# Reshaping a nanobody interface against a bacterial DUF1905 protein

The target was a bacterial protein containing a DUF1905 domain, and the binder was a 122-residue nanobody (VHH). However plausible they seem, all structures and binding effects here were computed, not measured.

Target sequence: MDEYERKIKAKVWLYPGPSPWYFITIPEKNSLEIKKKFGAFHRGWGSIPVRIRLGLTNWDTSIFWEKKGTYILPIKKSVRASEKITSGDTVSFTMTIQNIV

Starting nanobody: QVQLVESGGGSVQAGGSLRLSCAASGSNILALIMGWYRQAPGKQRELVAAITLDGSTDYADFVKGRFTISRDNAKNTVYLQMNSLKPEDTAVYYCKALLLKSPDNVEFYDYWGQGTQVTVSS

Here is the predicted structure of the unmutated complex.
């Protein structure tokens, strides 16, 4: 089984709109590396399931490819509350993509 | 409950135009990507056009500049302006969306519309 694991440092941002969607943009270098290795296996139109370890939390989610060349990662409220995260913060986390067969 | 509601299909003569609309209904949703597929009888469903949250577009080669996709992010609505229509564009056109639901829990879902018929006569 192929596996991809990287430590990533990136900034949290709030999507402008009526509902509070929080995202992290995966840095371009990591995003292009992921796209090259896993791009043929995107679910739907460019989502890849991932496991995130940030501080003391672990959770499963997905990243979504944007044609500007990066993936975005949504960050749910329970994690933001537990790890005291808000928009503008820089966070460090480990992202794992397990084999897509 | 989320629904994708298409409108704007119909019959038109070759060279004509139609504008398709698709709205994602529901509260606490965000459409990350929306787009259009089409399926003619006996053929496989094929991508026509897609547009991402950041406004980036992707078009099938057969579009050749005849169709324009756009979106209204506040309404989670996508549009397809189809100009210079040809008989080979005759198909059922399906809206597809990749949605995030519930900003607190954040879940990804693929949804399809029920389809709208486009008929182009020569």
């Amino acid at each position: 089984m192929d596996e991809y694991e990287r430590k990533i440092k990136a900034k949290v941002w709030l999507y402008p709109g009526p509902s509070p969607w929080y995202f992290i943009t995966i840095p371009e270098k990591n995003s292009l590396e992921i796209k090259k290795k896993f791009g043929a296996f995107h679910r739907g139109w460019g989502s890849i399931p991932v496991r995130i370890r940030l501080g003391l939390t672990n959770w499963d989610t997905s990243i979504f490819w944007e044609k500007k060349g990066t993936y975005i990662l949504p960050i749910k409220k329970s994690v933001r509350a537990s790890e005291k995260i808000t928009s503008g913060d820089t966070v460090s986390f480990t992202m794992t993509i397990q084999n897509i067969v | 409950q989320v629904q994708l509601v298409e409108s704007g299909g119909g019959s038109v003569q070759a060279g004509g135009s139609l504008r398709l609309s698709c709205a994602a209904s529901g509260s606490n949703i965000l459409a990350l990507i929306m787009g259009w597929y089409r399926q003619a009888p006996g053929k496989q469903r094929e991508l026509v056009a897609a547009i991402t949250l950041d406004g980036s577009t992707d078009y099938a080669d057969f579009v050749k500049g005849r169709f324009t996709i756009s979106r209204d992010n506040a309404k989670n609505t996508v549009y397809l302006q189809m100009n210079s229509l040809k008989p080979e564009d005759t198909a059922v056109y399906y809206c597809k969306a990749l949605l995030l639901k519930s900003p607190d829990n954040v879940e990804f879902y693929d949804y399809w519309g029920q389809g709208t018929q486009v008929t182009v006569s020569s």

The target's site was rich in aromatic residues: Trp13, Phe23 and Phe64 on strands, and Tyr15, Trp21 and Trp45 in loops. Glu66, Lys67, Lys76 and Lys77 added charge. Numbering is sequential along each chain.

The nanobody's three binding loops all took part. CDR1 lay against the aromatics, CDR2 met target Tyr15, Glu66 and Lys67, and CDR3 reached from target Trp45 to Lys77. Each mutant was built on and compared with the best design so far, called the working design.

## 1. N28G/I33T

The N28G/I33T mutant was predicted to bind more strongly than the starting nanobody. In CDR1, Gly28 gave up a hydrogen bond to target Ser19, while Thr33 kept isoleucine's contact with target Trp45 but left Phe64. Binder Leu100 and Phe108 now reached that ring, so the smaller residues may have let CDR3 settle closer. Both substitutions entered the working design.

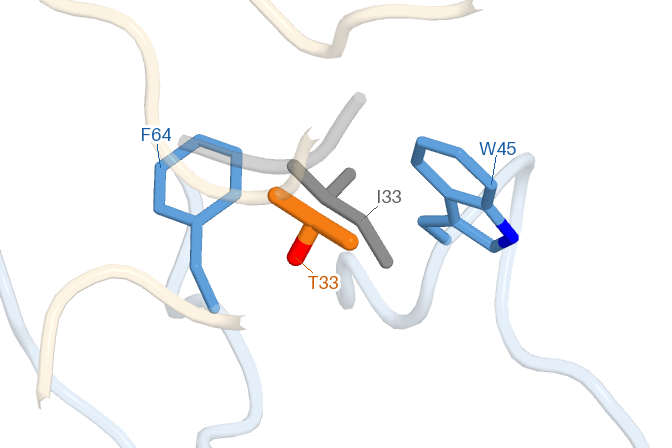
I33T beside target Trp45 and Phe64, with the old side chain gray, the new one orange and target residues blue. The close-ups each come from a single predicted structure, whose polar contacts are dashed; some don't hold up in repeat predictions, and the text doesn't count them.

## 2. D54L/F108S

For D54L/F108S, the computed verdict was an improved binder. CDR2's Asp54 had held a negative charge near target Glu66. Leucine kept the backbone hydrogen bond to Glu66 and reached target Trp13, plausibly trading repulsion for hydrophobic contact. In CDR3, Ser108 still touched target Phe64 but no longer Ser62. Both substitutions were carried forward.

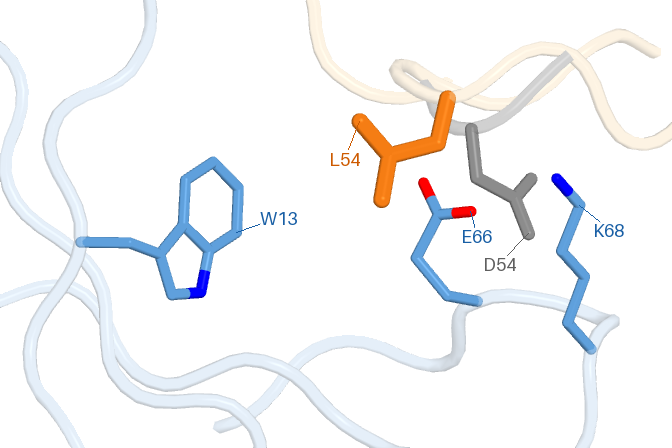
D54L among target Trp13, Glu66 and Lys68.

## 3. L53M/L100Y

In the model, L53M/L100Y appeared to compromise binding severely. CDR2's Met53 reached target Ile72, but its backbone hydrogen bond switched from Glu66 to Tyr15. CDR3's Tyr100 left target Phe64 and bonded to the backbone of Ser62. Binder Leu54 also lost its bond to Glu66, suggesting that the longer side chains disturbed the fit.

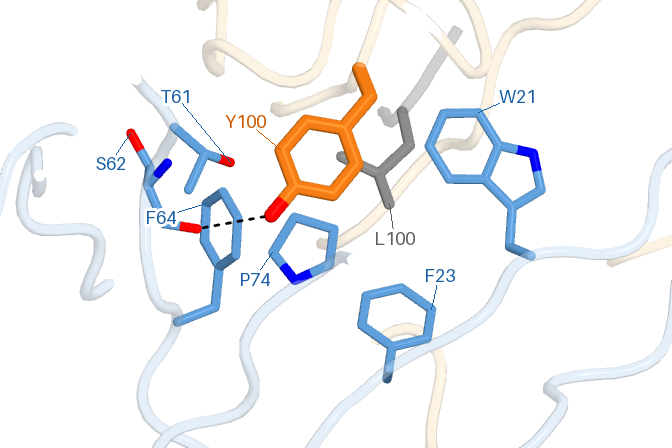
L100Y with target Trp21, Phe23, Ser62, Phe64 and Pro74.

## 4. L98F/S108Y

The call for L98F/S108Y was that predicted binding went down. Both CDR3 positions stayed against target Phe64. Phe98 additionally reached target Trp45 and Ser47, and Tyr108 hydrogen-bonded to Ser47. Binder Pro103, however, slipped off target Pro20, so accommodating two rings may have cost more than their new contacts returned.

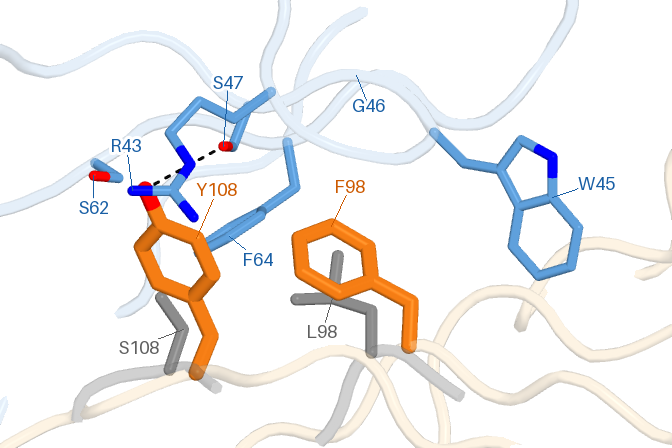
L98F/S108Y near target Trp45, Ser47 and Phe64.

## 5. L54Q/S56Q/L100W

When L54Q/S56Q/L100W was modeled, the complex was greatly destabilized. Gln54 lost leucine's hydrophobic contact with target Trp13, although Gln56 added a bond to the backbone of target Lys68. Trp100 kept its aromatic neighbors and reached target Pro74, but its bulk may have displaced CDR3, which lost its contact with Pro20 and its backbone bond to Lys77.

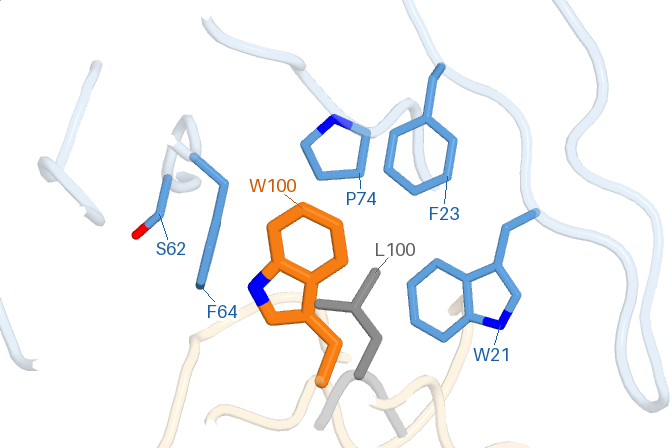
L100W amid target Trp21, Phe23, Phe64 and Pro74.

## 6. I29L/L32I/L99I

The nanobody with I29L/L32I/L99I was expected to bind about as avidly as the working design. In CDR1, residue 29 still only grazed target Trp21, and Ile32 added Phe23 to its Phe64 contact. CDR3's residue 99 had no steady partner. Binder Leu100 lost target Phe23, so these isomer swaps seemed mainly to redistribute contacts. The mutant was not adopted.

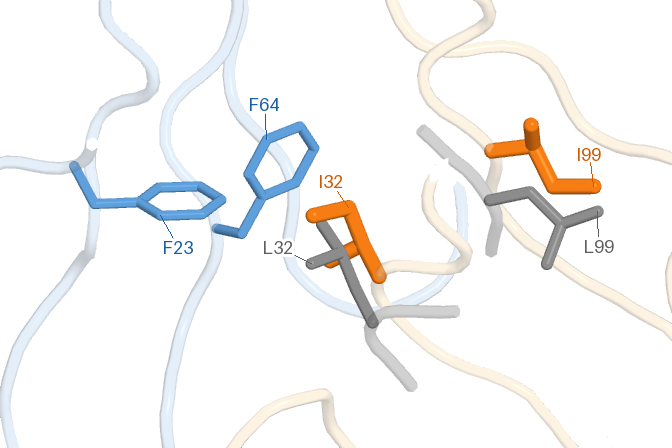
L32I/L99I with target Phe23 and Phe64.

## 7. I29L/T33I/D104E

On evaluation, I29L/T33I/D104E was predicted to bind about as strongly as the working design, which was retained. Leu29 remained peripheral, and the restored Ile33 met target Trp45 as threonine had. CDR3's Glu104 preserved aspartate's hydrogen bond with target Lys77, a link between backbones that either side chain could support.

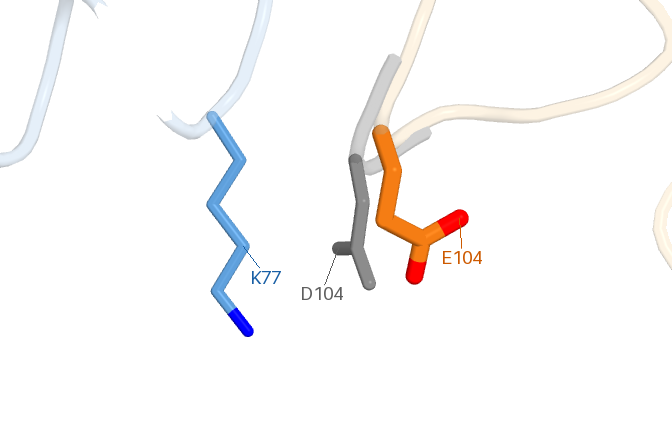
D104E next to target Lys77.

## 8. L30N/T52Q/N105K

The computed verdict on L30N/T52Q/N105K was an impaired binder. CDR1's Leu30 had nestled among target Tyr15, Trp21 and Phe23, and polar asparagine lost Phe23. CDR2's Gln52 exchanged threonine's hydrogen bond to target Glu66 for bonds to the neighboring backbone, while binder residues 53 and 54 also lost their Glu66 bonds. CDR3's Lys105, like the asparagine before it, merely brushed target Lys76.

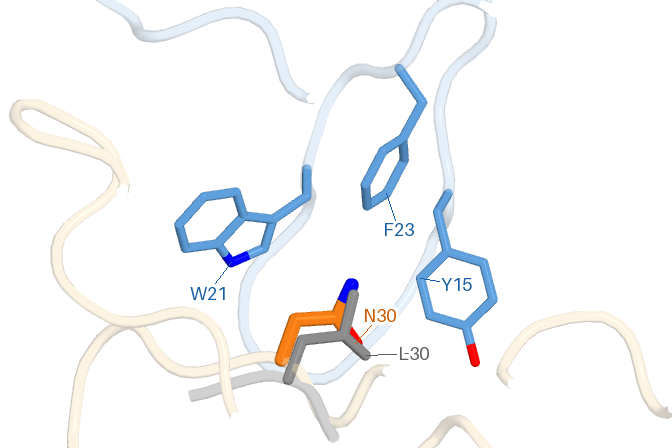
L30N among target Tyr15, Trp21 and Phe23.

## 9. L53N/N105E

According to the prediction, L53N/N105E appeared to weaken binding. Asn53 lost leucine's close fit against target Tyr15 and Phe23, and the backbone bonds from binder residues 53 and 54 to target Glu66 disappeared. A small amide probably suited those rings poorly. Glu105 scarcely touched target Lys76 despite their opposite charges.

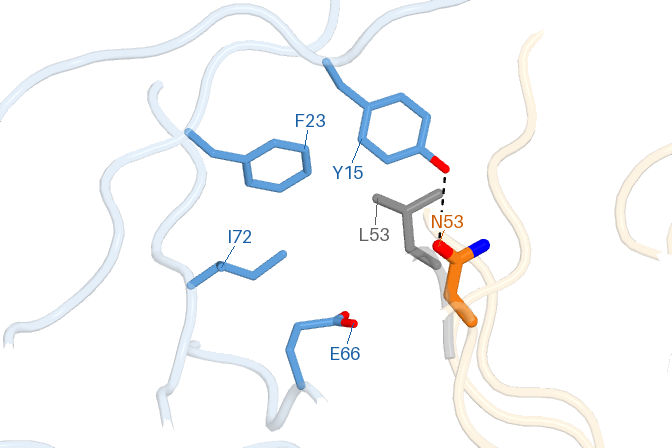
L53N with target Tyr15, Phe23, Glu66 and Ile72.

## 10. G35T/T52I/N105H

For G35T/T52I/N105H, predicted binding was sharply down. Ile52 touched target Trp45, Glu66 and Lys67 but lacked threonine's hydroxyl for bonding to Glu66, and binder Leu53 lost its bond there too. In CDR1, Thr35 lost glycine's faint contact with target Trp45, while framework Tyr37 stopped resting against that ring. His105 stayed marginal.

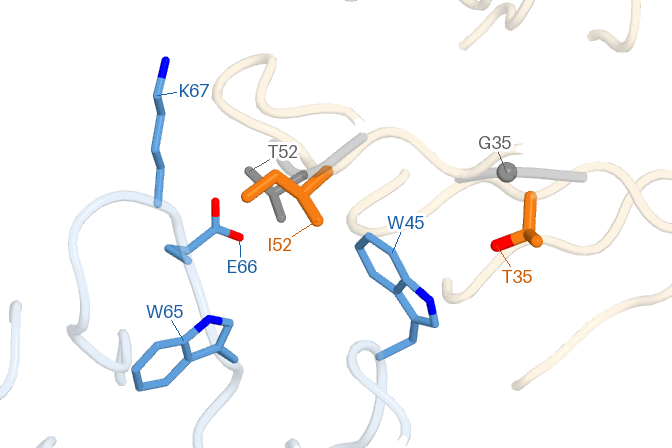
G35T/T52I near target Trp45, Trp65, Glu66 and Lys67.

## 11. T57I/L100V

With T57I/L100V, the modeled complex was destabilized. CDR2's residue 57 made no lasting contact in either form. Leu100 had bridged target Trp21, Phe23 and Phe64, whereas valine reached only Trp21, probably because it was too short. CDR3 also lost its contact with target Pro20 and its backbone bond to Lys77.

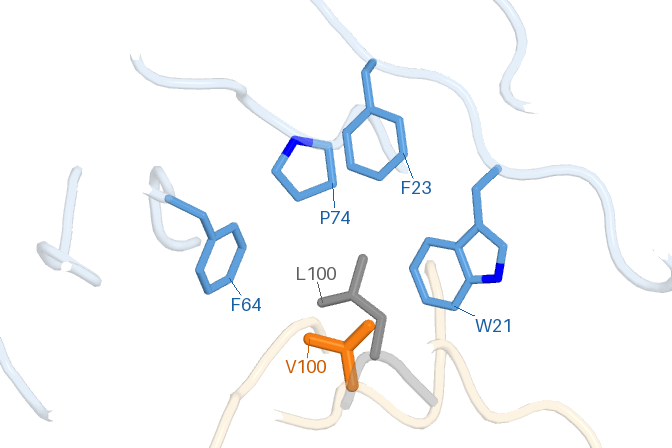
L100V amid target Trp21, Phe23, Phe64 and Pro74.

## 12. L53H/D58Y/N105E

The L53H/D58Y/N105E mutant was expected to bind less avidly than the working design. His53 kept target Tyr15 and hydrogen-bonded to Glu66 but lost Phe23. CDR2's Tyr58 bonded to target Trp65, where aspartate had no steady partner, and Glu105 remained peripheral. The polar gains, including a salt bridge from binder Asp104 to target Lys77, apparently did not compensate.

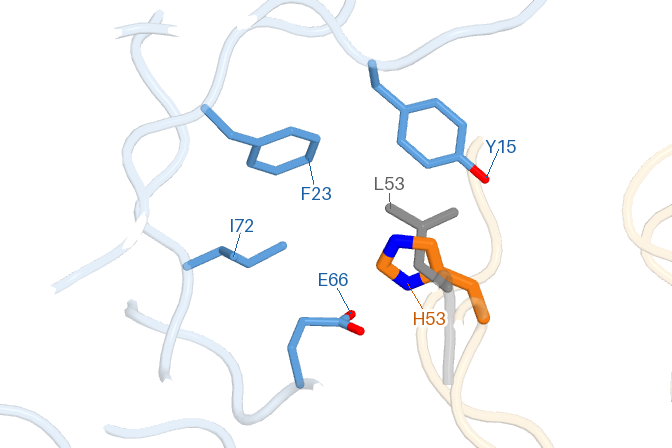
L53H with target Tyr15, Phe23, Glu66 and Ile72.

## 13. L30F/D104Y

Once evaluated, L30F/D104Y was predicted to bind more weakly than the working design. Phe30 met the same target rings as leucine, gaining no partner for its extra bulk. Tyr104 still leaned on target Lys77 but lost the backbone bond, and binder Pro103 left target Pro20, hinting at a poorly seated CDR3.

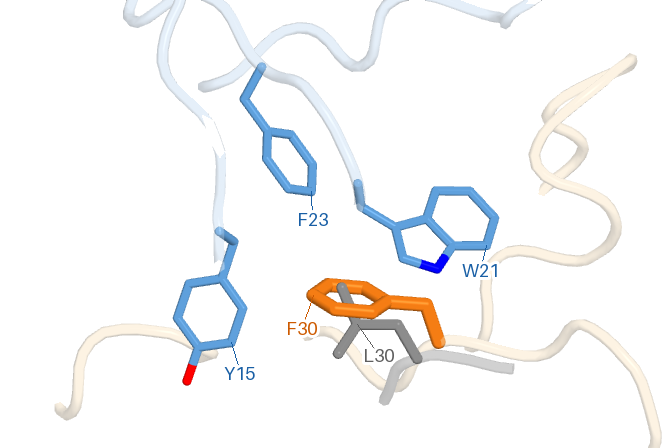
L30F among target Tyr15, Trp21 and Phe23.

## 14. L53G/P103F

For L53G/P103F, the computed verdict was a badly impaired binder. Gly53 had no side chain to lay against target Tyr15 and Phe23. In CDR3, Phe103 kept proline's contact with target Trp21 but lost Pro20, and the adjacent backbone bond to Lys77 broke. Adding glycine and removing proline may also have loosened both loops.

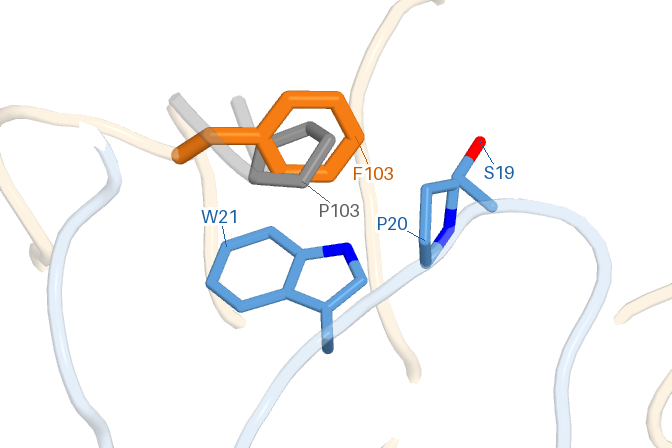
P103F beside target Ser19, Pro20 and Trp21.

## 15. L32F/V106I

In the calculation, L32F/V106I appeared to compromise binding. Phe32 kept target Phe64 and added Ile72, while CDR3's Ile106 retained valine's contacts with target Trp21, Pro74 and Lys76. Crowding was possible, but the contacts did not explain the decline.

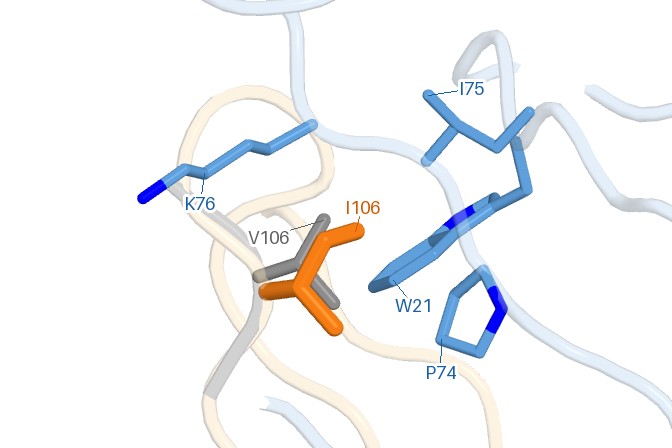
V106I with target Trp21, Pro74, Ile75 and Lys76.

## 16. T52R/T57S/D58G

The call on T52R/T57S/D58G was a drop in predicted binding. Despite its positive charge, Arg52 formed no salt bridge with target Glu66. It lost threonine's hydrogen bond there and instead bonded to the backbones of target Trp45 and Trp65. Binder residues 57 and 58 had no stable contacts before or after.

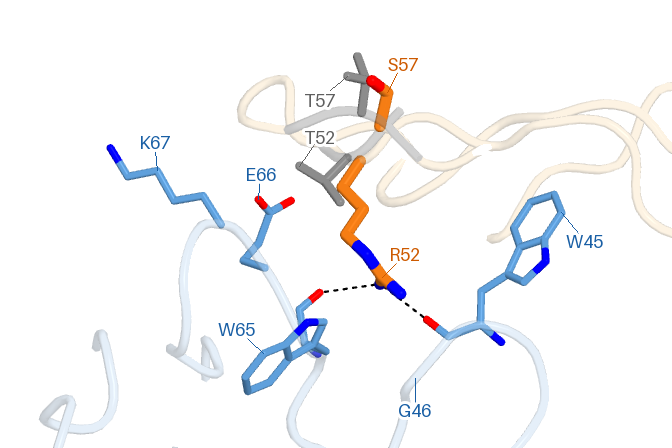
T52R/T57S near target Trp45, Trp65, Glu66 and Lys67.

## 17. L99I/D104E/N105T

When L99I/D104E/N105T was modeled, the complex was stabilized. The contacts of these CDR3 positions offered no explanation: Ile99 still lacked a steady partner, Glu104 kept the backbone bond to target Lys77, and Thr105 only skimmed Lys76. L99I and D104E had each appeared in neutral mutants, but different companions prevented crediting N105T alone. All three joined the working design.

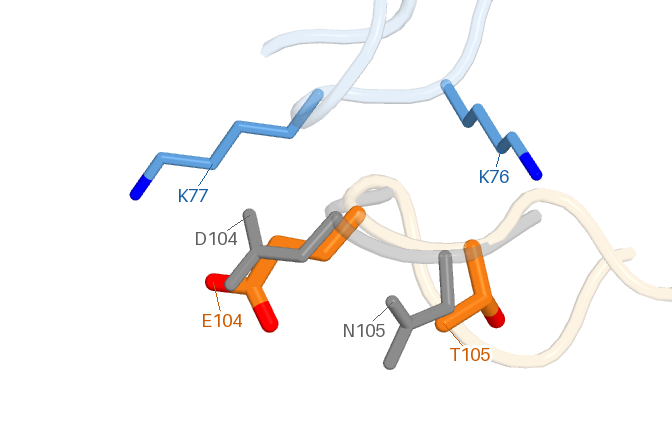
D104E/N105T beside target Lys76 and Lys77.

## 18. L32Y/L53Y/L100I

The nanobody with L32Y/L53Y/L100I was expected to bind far less avidly than the new working design. Tyr32 gained target Phe23 and a bond to Glu66, but Tyr53 lost both, keeping only Tyr15. Ile100 left target Trp21 and Phe23 and lay against Phe64 and Pro74. The whole nanobody shifted, suggesting that the new shapes did not fit the original arrangement.

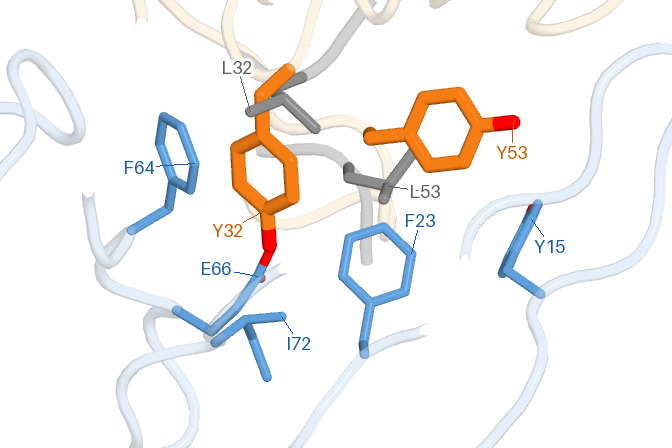
L32Y/L53Y with target Tyr15, Phe23, Phe64 and Glu66.

## 19. L32F/T33N/L54D

The L32F/T33N/L54D mutant was predicted to bind much more weakly than the working design. Asp54 gave up target Trp13 and returned a negative charge beside Glu66, which lost its bonds to binder Thr52 and Leu53, plausibly through repulsion. Phe32 again added target Ile72, and Asn33 gained a bond to the backbone of Trp45, but binder Glu104 lost its bond to Lys77.

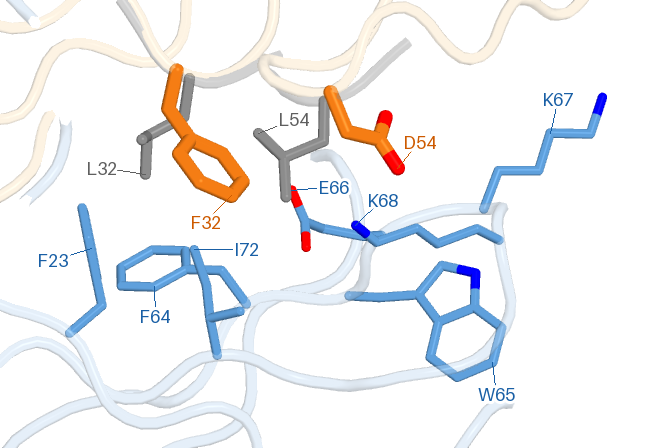
L32F/L54D near target Phe64, Glu66, Lys68 and Ile72.

## The final design and what this target wants

Mutant 17 was the best overall, with predicted binding far better than that of the starting nanobody. It carried N28G/I33T/D54L/L99I/D104E/N105T/F108S, and its interface was modeled with confidence.

Final nanobody: QVQLVESGGGSVQAGGSLRLSCAASGSGILALTMGWYRQAPGKQRELVAAITLLGSTDYADFVKGRFTISRDNAKNTVYLQMNSLKPEDTAVYYCKALILKSPETVESYDYWGQGTQVTVSS

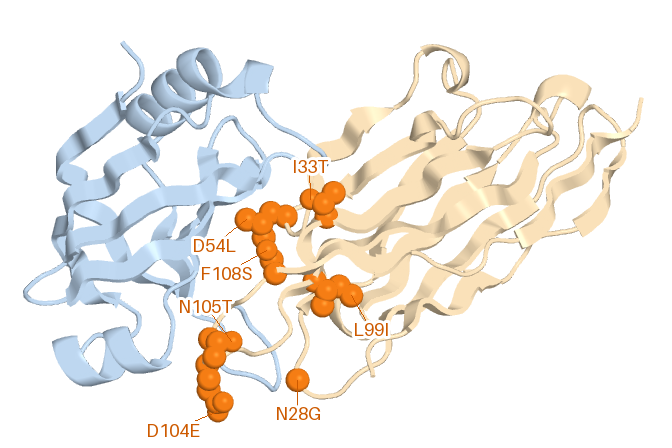
The final complex, with the target pale blue, the binder pale orange and side chains that differ from the start as orange spheres.

Because substitutions always came in groups, preferences at single positions remain inferences. The predictions favored medium-sized aliphatic side chains against the target's aromatic surface. Binder Leu30, Leu53 and Leu100 together covered target Tyr15, Trp21, Phe23 and Phe64, supported by binder Leu32, Leu98 and Val106. Binder Thr33, Tyr37 and Lys96 surrounded target Trp45.

Around target Glu66, the predictions favored a small hydrogen-bonding threonine at binder position 52, intact backbone bonds from positions 53 and 54, and an uncharged Leu54 reaching target Trp13. In CDR3, they favored Pro103 against target Pro20 and Trp21, with aspartate or glutamate at 104 holding the backbone link to Lys77.

The predictions disfavored a negative charge at binder position 54, aromatic rings at 30, 32, 53, 98 or 100, and smaller or polar replacements for the central leucines. New hydrogen bonds did not rescue mutants that gave up this close hydrophobic fit or the bonds around target Glu66.